The target is a septum formation domain protein from Knoellia sinensis, possibly a single domain of it: MCVNLADEKNEFEVTVTDCRDAHDSEVMLRTKLSGDRTWPGDVAVEAAAEPVCLKAFESYVGIAYDESRLDWDLITTVKEDWEAGDRTIICMVFDPDAETSTEAFKGSGL

The starting design is a 71-residue minibinder: QPRLDDPGAYRVRIDPAALAEAARRGGRRGSVSVEVEVTSGRGTKAFRLRSPPLTPRRILALIRAIILALQ

Predicted complex (target, then binder):
């Protein structure tokens, strides 16, 4: 899967295509948060996701986030999907000091 | 819901003003968040991305994860 950023005047448009090489990050965890269908708000969702992703980070990387040079990303659903029952989050890990990595982050202790 | 088994490409739209505002507020110690829309032959679905830097490479990685999540 490849992505090219369009150079548009007032709006970003990204075309996503298949690609064979994209190893700049790794998915640590895909899971669903606890909760009902009442939308808790962006800040609350991110706050609930943080401890889940940090626990996943330690298990995945092999050291705690506070001791690592790696960083993490979060992807969450939006209000409409949450209210439809989709509380999915995805935790990702990447190296903020590199554009790509030839080394896997899993078990790396980095 | 869009699926990865579609033969076509996925189109992702990000409001540049929202991206610039998120980058101004965020940093290495704080998160920046932006909402994106992913369009395929089966429809459009929105996601929220949280990331310390919003470089083209980070956007690419997050979009890959979104596509996987749509399965």
């Amino acid at each position: 899967m490849c992505v090219n950023l369009a150079d548009e005047k007032n709006e970003f448009e990204v075309t996503v295509t298949d690609c064979r090489d994209a190893h700049d990050s790794e998915v640590m965890l895909r899971t669903k948060l606890s909760g009902d269908r009442t939308w808790p708000g962006d800040v609350a969702v991110e706050a609930a996701a943080e401890p889940v992703c940090l626990k996943a980070f330690e298990s995945y990387v092999g050291i705690a986030y506070d001791e690592s040079r790696l960083d993490w990303d979060l992807i969450t659903t939006v209000k409409e999907d949450w209210e439809a029952g989709d509380r999915t989050i995805i935790c990702m890990v990447f190296d903020p000091d590199a554009e790509t990595s030839t080394e896997a982050f899993k078990g790396s202790g980095l | 819901q869009p699926r990865l088994d579609d033969p076509g490409a996925y189109r992702v739209r990000i409001d540049p003003a929202a991206l610039a505002e998120a980058a101004r507020r965020g940093g290495r110690r704080g998160s920046v968040s932006v909402e994106v829309e992913v369009t395929s032959g089966r429809g459009t679905k929105a996601f929220r991305l949280r990331s310390p830097p919003l470089t083209p490479r980070r956007i690419l990685a997050l979009i890959r994860a979104i596509i996987l999540a749509l399965q």

The site combines exposed strand edges, hydrophobic side chains and many acidic groups. The binder's first strand runs along target Phe12 to Val16, while its third strand forms backbone hydrogen bonds with target Leu74 and Thr76. Its second helix covers target Ile75, Met92 and Phe94, and its basic residues reach target Asp42, Glu46, Asp73, Asp81 and Asp86.

Every structure and binding effect described here is a computational prediction, with nothing measured. All mutations are in the binder, and each candidate is made from and compared with the current lead, initially the starting design.

What happens when alanine 9 goes to threonine, serine 31 to proline and lysine 45 to arginine?

Result: Predicted affinity is higher, and this candidate becomes the current lead. On the third strand, Arg45 keeps the lysine's salt bridges to target Asp81 and Asp86, and its broad guanidinium group may suit that acidic pair. Neither Thr9 nor Pro31 holds a lasting target contact. The pose shifts, bringing binder Leu62 against target Met92 and breaking binder Arg11's salt bridge to target Glu13. No single mutation can be credited.

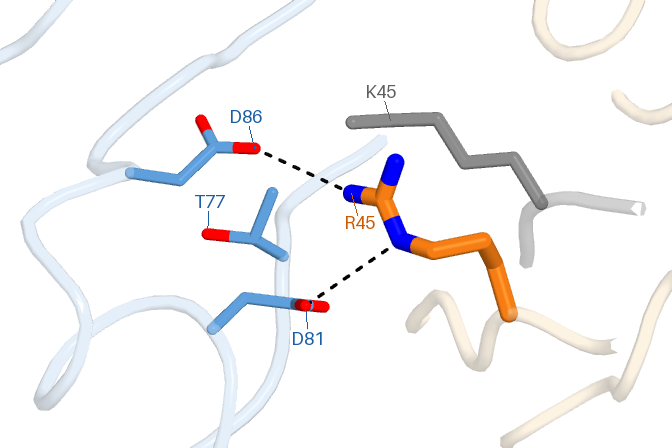
Lysine 45 to arginine near target Thr77, Asp81 and Asp86, with the old side chain gray, the new one orange and target residues blue. The close-ups each come from a single predicted structure, whose polar contacts are dashed; a bond that most other predictions lack is treated as absent in the text.

How does the binder respond to alanine 46 to glutamine, leucine 49 to valine and arginine 58 to glycine?

Result: The set is expected to reduce affinity. The candidate cannot be placed reliably, so only the old contacts offer clues. Ala46 and Leu49, on the third strand, rest against target Val78 and Ile75. Arg58, on the second helix, pairs with target Asp73 and leans on Phe94. Glycine removes that side chain and may also loosen the helix.

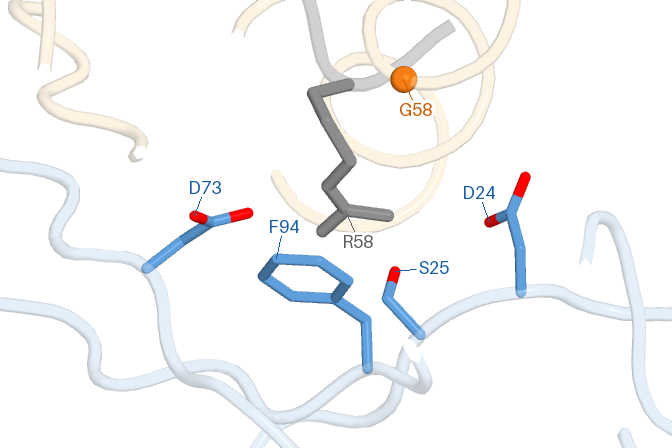
Arginine 58 to glycine, with target Asp24, Ser25, Asp73 and Phe94.

What about leucine 49 to phenylalanine with serine 51 to alanine?

Result: Predicted affinity falls sharply, and the binding geometry becomes uncertain. In the lead, Leu49 meets target Ile75 and Ser51 hydrogen-bonds to target Asp73. Alanine lacks the hydroxyl for that bond, and a rigid ring may crowd the paired strands.

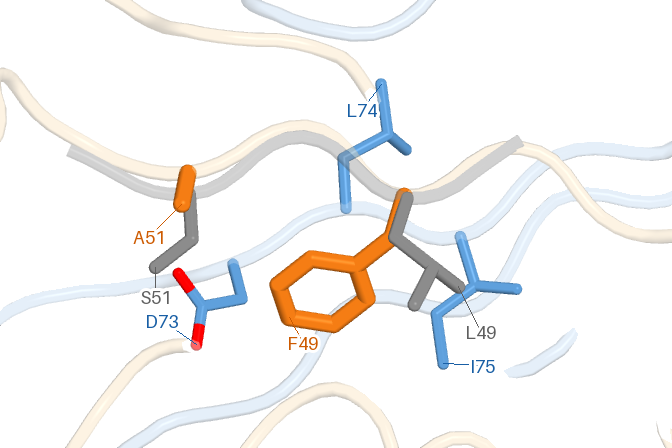
Leucine 49 to phenylalanine and serine 51 to alanine, beside target Asp73, Leu74 and Ile75.

What follows from phenylalanine 47 to lysine, arginine 50 to glutamate and alanine 65 to lysine?

Result: This is computed to be strongly unfavorable, with no dependable model of the complex. Binder Phe47 and Ala65 cover target Ile75 and Met92, hydrophobic surfaces where lysine is probably costly to bury. Binder Arg50 forms a salt bridge with target Glu46, which glutamate would be likely to repel.

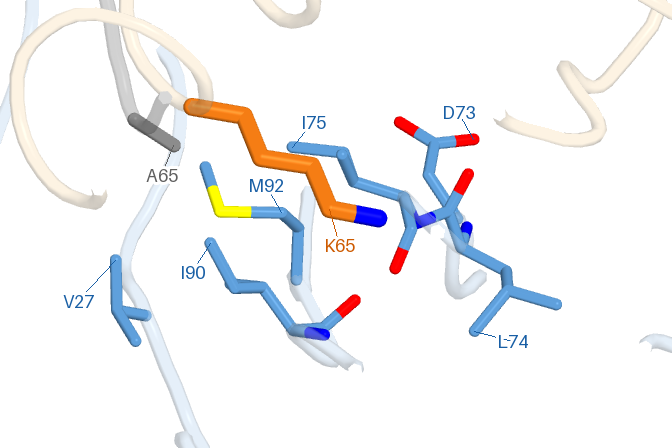
Alanine 65 to lysine, laid onto the lead's pose near target Ile75, Ile90 and Met92.

Where do arginine 28 to lysine, alanine 46 to tryptophan and arginine 58 to leucine take the design?

Result: Predicted affinity is lower, and the candidate's placement is unresolved. Binder Arg28 sits in a loop with no regular target partner, so the other positions are likelier causes. Tryptophan may be too bulky where Ala46 meets target Val78, and Leu58 cannot supply a salt bridge to target Asp73.

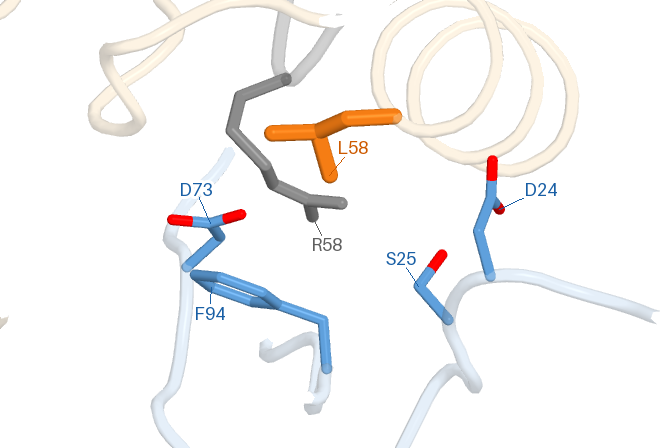
Arginine 58 to leucine among target Asp24, Ser25, Asp73 and Phe94.

What if the second helix takes arginine 58 to tryptophan, arginine 64 to threonine and alanine 65 to aspartate?

Result: Predicted affinity is about the same, and the lead stays. Trp58 loses the arginine's contacts with target Asp73 and Phe94. Thr64 touches target Met1 and hydrogen-bonds to Asp24, where Arg64 was unengaged. Asp65 still meets target Met92 and hydrogen-bonds to Ser25, but sits near the like charge of Asp73.

The pose shifts, so binder Gly8 and Tyr10 gain backbone bonds to target Val16 and Val14, while binder Leu49 and Leu62 leave target Ile75. Gains and losses appear to cancel, which suggests that Arg58 can be replaced in some settings.

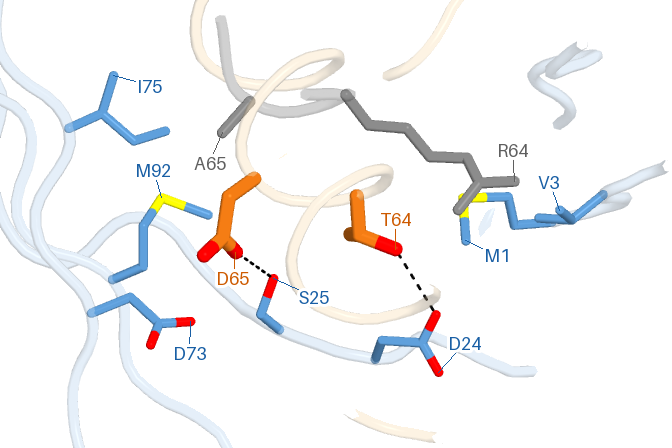
Arginine 64 to threonine and alanine 65 to aspartate, with target Met1, Asp24, Ser25, Asp73 and Met92.

How do arginine 28 to leucine, arginine 58 to isoleucine and leucine 68 to methionine fare?

Result: They are expected to reduce affinity. Ile58 keeps the contact with target Phe94 but gives up the salt bridge to Asp73. Met68, on the same helix, newly reaches target Met1, and Leu28 stays clear of the target. Added backbone bonds to target Asn10 and Val14 evidently do not compensate. Removing positive charge opposite an acidic target is one plausible cost.

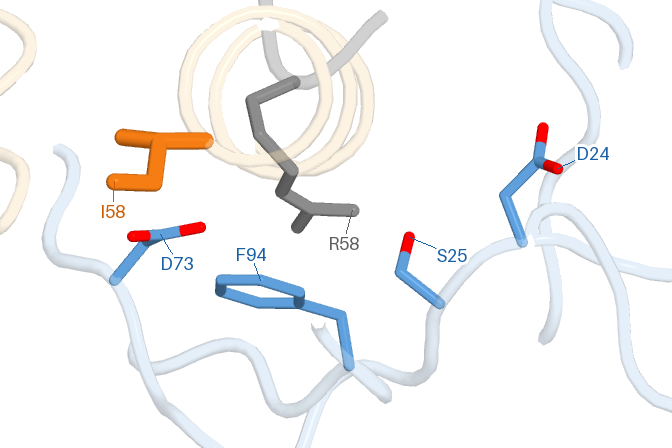
Arginine 58 to isoleucine, shown with target Asp24, Ser25, Asp73 and Phe94.

And phenylalanine 47 to glutamate, arginine 58 to isoleucine and alanine 61 to methionine?

Result: Predicted affinity is much lower, and no trustworthy pose emerges. Ile58 allowed a defined complex in the previous candidate, so suspicion falls on its companions. Glu47 would put a charge against target Ile75, and Met61 adds bulk where the helix's alanine only grazes target Asp24 and Ser25.

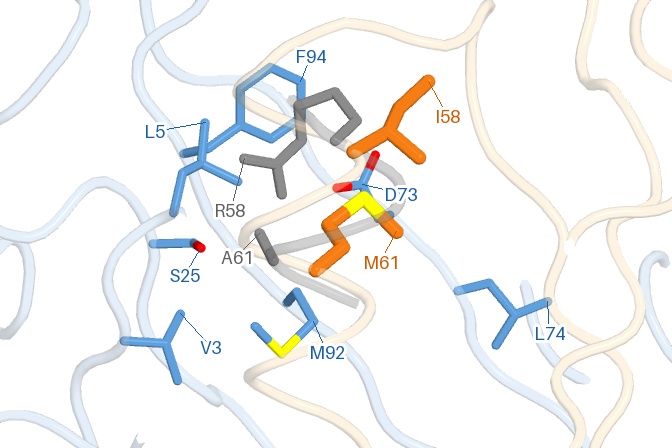
Arginine 58 to isoleucine and alanine 61 to methionine, laid onto the lead's pose near target Ser25, Asp73, Met92 and Phe94.

What comes of leucine 62 to phenylalanine together with isoleucine 66 to lysine?

Result: The pair is computed to be highly unfavorable, leaving the binder's position in doubt. Both original helix residues lie against target Ile75, and Leu62 also meets target Asp73 and Met92. A stiff ring and a charged amine probably fit poorly in this closely filled region, though their effects cannot be separated.

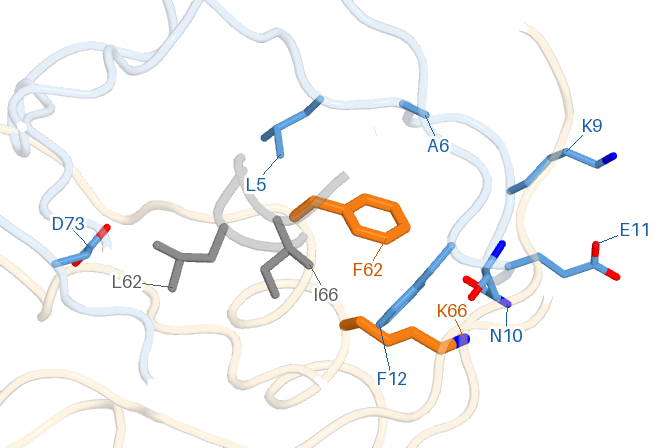
Leucine 62 to phenylalanine and isoleucine 66 to lysine, laid onto the lead's pose, with target Leu5, Phe12 and Asp73.

What is the effect of leucine 4 to methionine, isoleucine 66 to serine and leucine 68 to alanine?

Result: Predicted affinity falls, without a well-defined complex to inspect. In the lead, loop residue Leu4 touches target Val16, Ile66 covers target Ile75, and Leu68 has no consistent partner. Small, polar serine would leave Ile75 less covered, which may account for the loss.

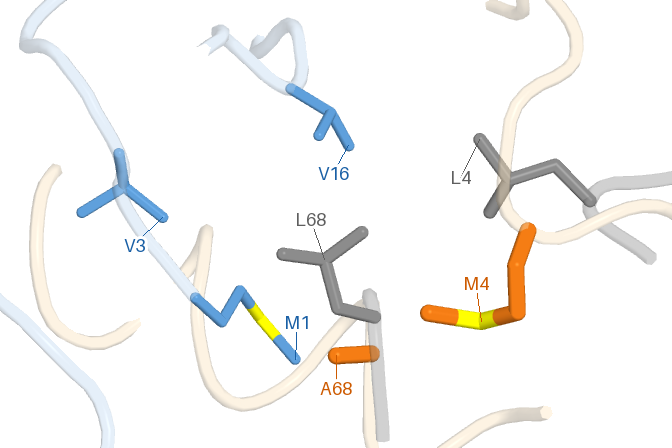
Leucine 4 to methionine and leucine 68 to alanine, laid onto the lead's pose beside target Met1, Val3 and Val16.

How does the site receive leucine 49 to tyrosine, alanine 61 to tryptophan and arginine 64 to tyrosine?

Result: These mutations are expected to reduce affinity, and the arrangement of the chains is unclear. Tyr49 replaces an aliphatic contact with target Ile75, while Trp61 is far larger than the alanine skimming target Asp24 and Ser25. Binder Arg64 has no stable contact to lose. Crowding by the new rings is a reasonable guess.

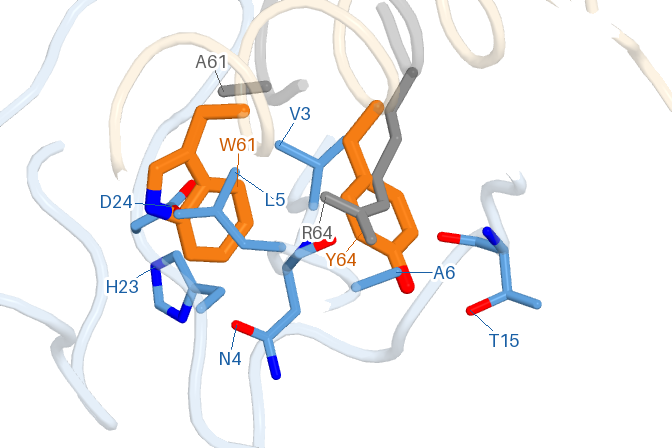
Arginine 64 to tyrosine and alanine 61 to tryptophan, laid onto the lead's pose, with target Val3, Leu5, His23 and Asp24.

What do tyrosine 10 to glutamate and arginine 45 to serine do?

Result: Predicted affinity is lower, and the model settles on no reliable placement. Tyr10, on the first strand, has no persistent target contact in this lead, but Arg45 bridges target Asp81 and Asp86. Serine cannot replace those ion pairs, and both mutations make the binder more negative against an acidic partner.

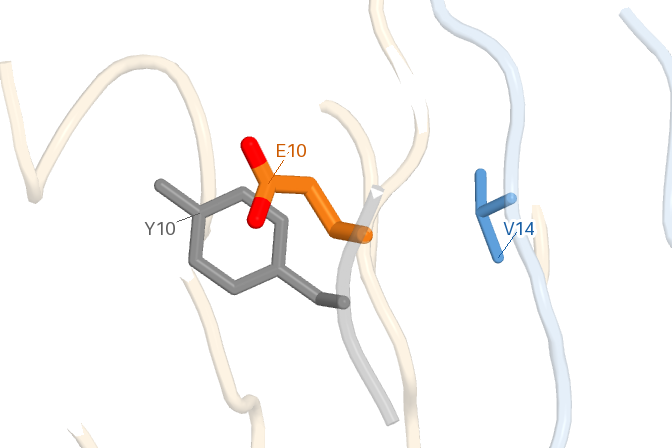
Tyrosine 10 to glutamate next to target Val14.

What happens with proline 53 to leucine and leucine 62 to methionine?

Result: Predicted affinity rises substantially, and this candidate becomes the current lead, carrying the earlier Thr9, Pro31 and Arg45. In the loop before the second helix, Pro53 only brushes target Phe94, whereas Leu53 nestles against both Phe94 and Pro96. Neighboring binder Pro52 gains contacts with target Asp71 and Phe94. Met62 keeps the leucine's partners, target Asp73, Ile75 and Met92, and its flexible chain may fit them more closely. Extra hydrophobic burial is a likely explanation, but neither mutation is tested alone.

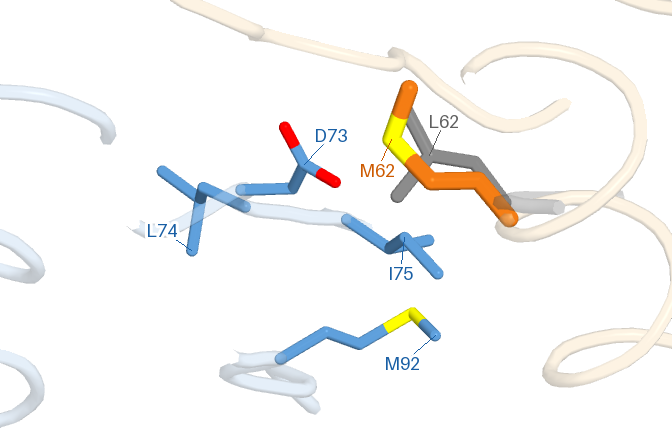
Leucine 62 to methionine against target Asp73, Leu74, Ile75 and Met92.

How about arginine 25 to glutamine and arginine 64 to lysine?

Result: Predicted affinity is essentially unchanged, so neither is kept. Position 25, in the first helix, is away from the target with either residue. Lys64 picks up a contact with target Met1, while binder Arg11 loses one with target Glu13. These peripheral exchanges seem to matter little.

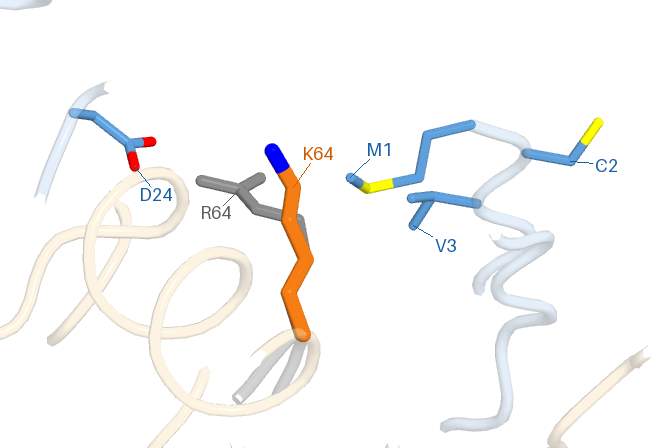
Arginine 64 to lysine near target Met1, Cys2, Val3 and Asp24.

What is the outcome of isoleucine 14 to tryptophan, glutamate 35 to methionine and leucine 68 to asparagine?

Result: The combination is computed to be unfavorable. Trp14, in a loop, keeps the contact with target Phe12 and adds a backbone bond to Asn10. Met35, on the second strand, meets target Val78 as the glutamate does, and position 68 remains unengaged. The contacts do not explain the loss, although asparagine may weaken the helix.

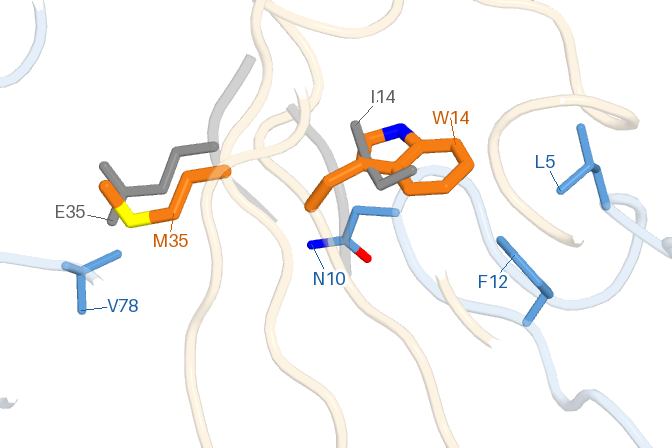
Isoleucine 14 to tryptophan and glutamate 35 to methionine, with target Asn10, Phe12 and Val78.

How does the interface take arginine 50 to tyrosine, proline 52 to valine and leucine 60 to phenylalanine?

Result: Predicted affinity falls. Tyr50 keeps the backbone bond to target Leu74 and adds contacts with Asp42 and Thr76, but forfeits the salt bridge to Glu46. Binder Ser33 and Arg48 also lose their bonds to that glutamate. Val52 leaves target Phe94 and hardly reaches Asp71, and Phe60, on the second helix, trades target Phe12 for Val3. Dismantling the polar network around target Glu46 probably contributes.

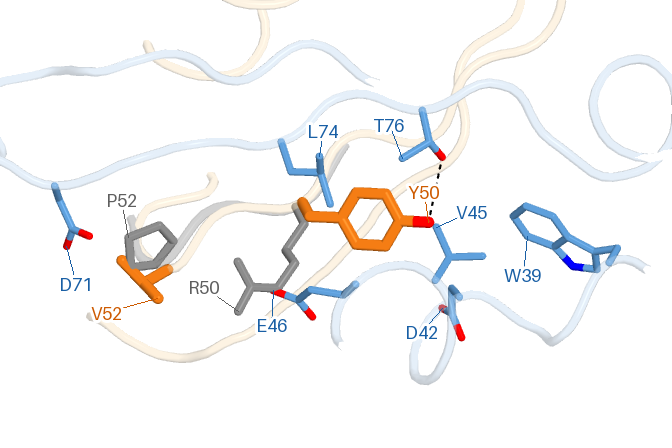
Arginine 50 to tyrosine and proline 52 to valine, with target Asp42, Glu46, Asp71, Leu74 and Thr76.

What about glycine 41 to arginine with leucine 68 to alanine?

Result: Predicted affinity holds roughly level, and the lead stays. Loop residue Arg41 finds no target partner, and Ala68 comes only lightly against target Arg30. Binder Gly8 gains a backbone bond to target Val16, while binder Arg13 loses its salt bridge to target Glu11. Since Ala68 is tolerated here, Ser66 looks the likelier culprit in the earlier candidate containing both.

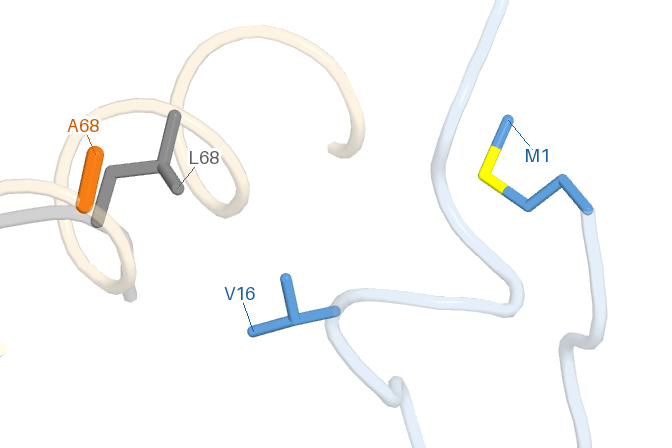
Leucine 68 to alanine, with target Met1 and Val16.

The best design overall carries alanine 9 to threonine, serine 31 to proline, lysine 45 to arginine, proline 53 to leucine and leucine 62 to methionine. Its interface is modelled with confidence, and its predicted affinity is much higher than that of the starting design.

Its sequence is: QPRLDDPGTYRVRIDPAALAEAARRGGRRGPVSVEVEVTSGRGTRAFRLRSPLLTPRRILAMIRAIILALQ

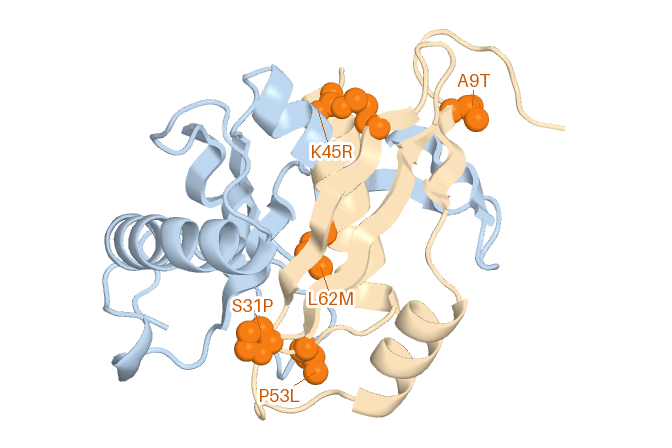
The whole final complex, with the target pale blue, the binder pale orange and side chains that differ from the start as orange spheres.

What, then, does this target want from a binder? The predictions favor backbone pairing at both strand edges, with binder Tyr10 and Val12 bonding to target Val14 and Phe12, and binder Arg48 and Arg50 to target Thr76 and Leu74. They favor well-fitted hydrophobic side chains over target Ile75 and Met92, supplied by binder Phe47, Leu49, Met62, Ala65 and Ile66, and extended by Pro52 and Leu53 toward target Phe94 and Pro96.

Around that center, the target's acids are best met by basic and hydroxyl groups. Binder Arg45 serves target Asp81 and Asp86, Arg48 serves Asp42 and Glu46, Arg50 and Ser33 also serve Glu46, and Ser51 and usually Arg58 serve Asp73. Binder positions 25, 41 and 64 appear more permissive.

Every candidate combines mutations, so the cautions are inferences. The predictions argue against charge at binder position 47, polar residues at 66, aromatic rings at 49 or 62, added bulk at 46 or 61, and removing the positive charge at 45 or 50.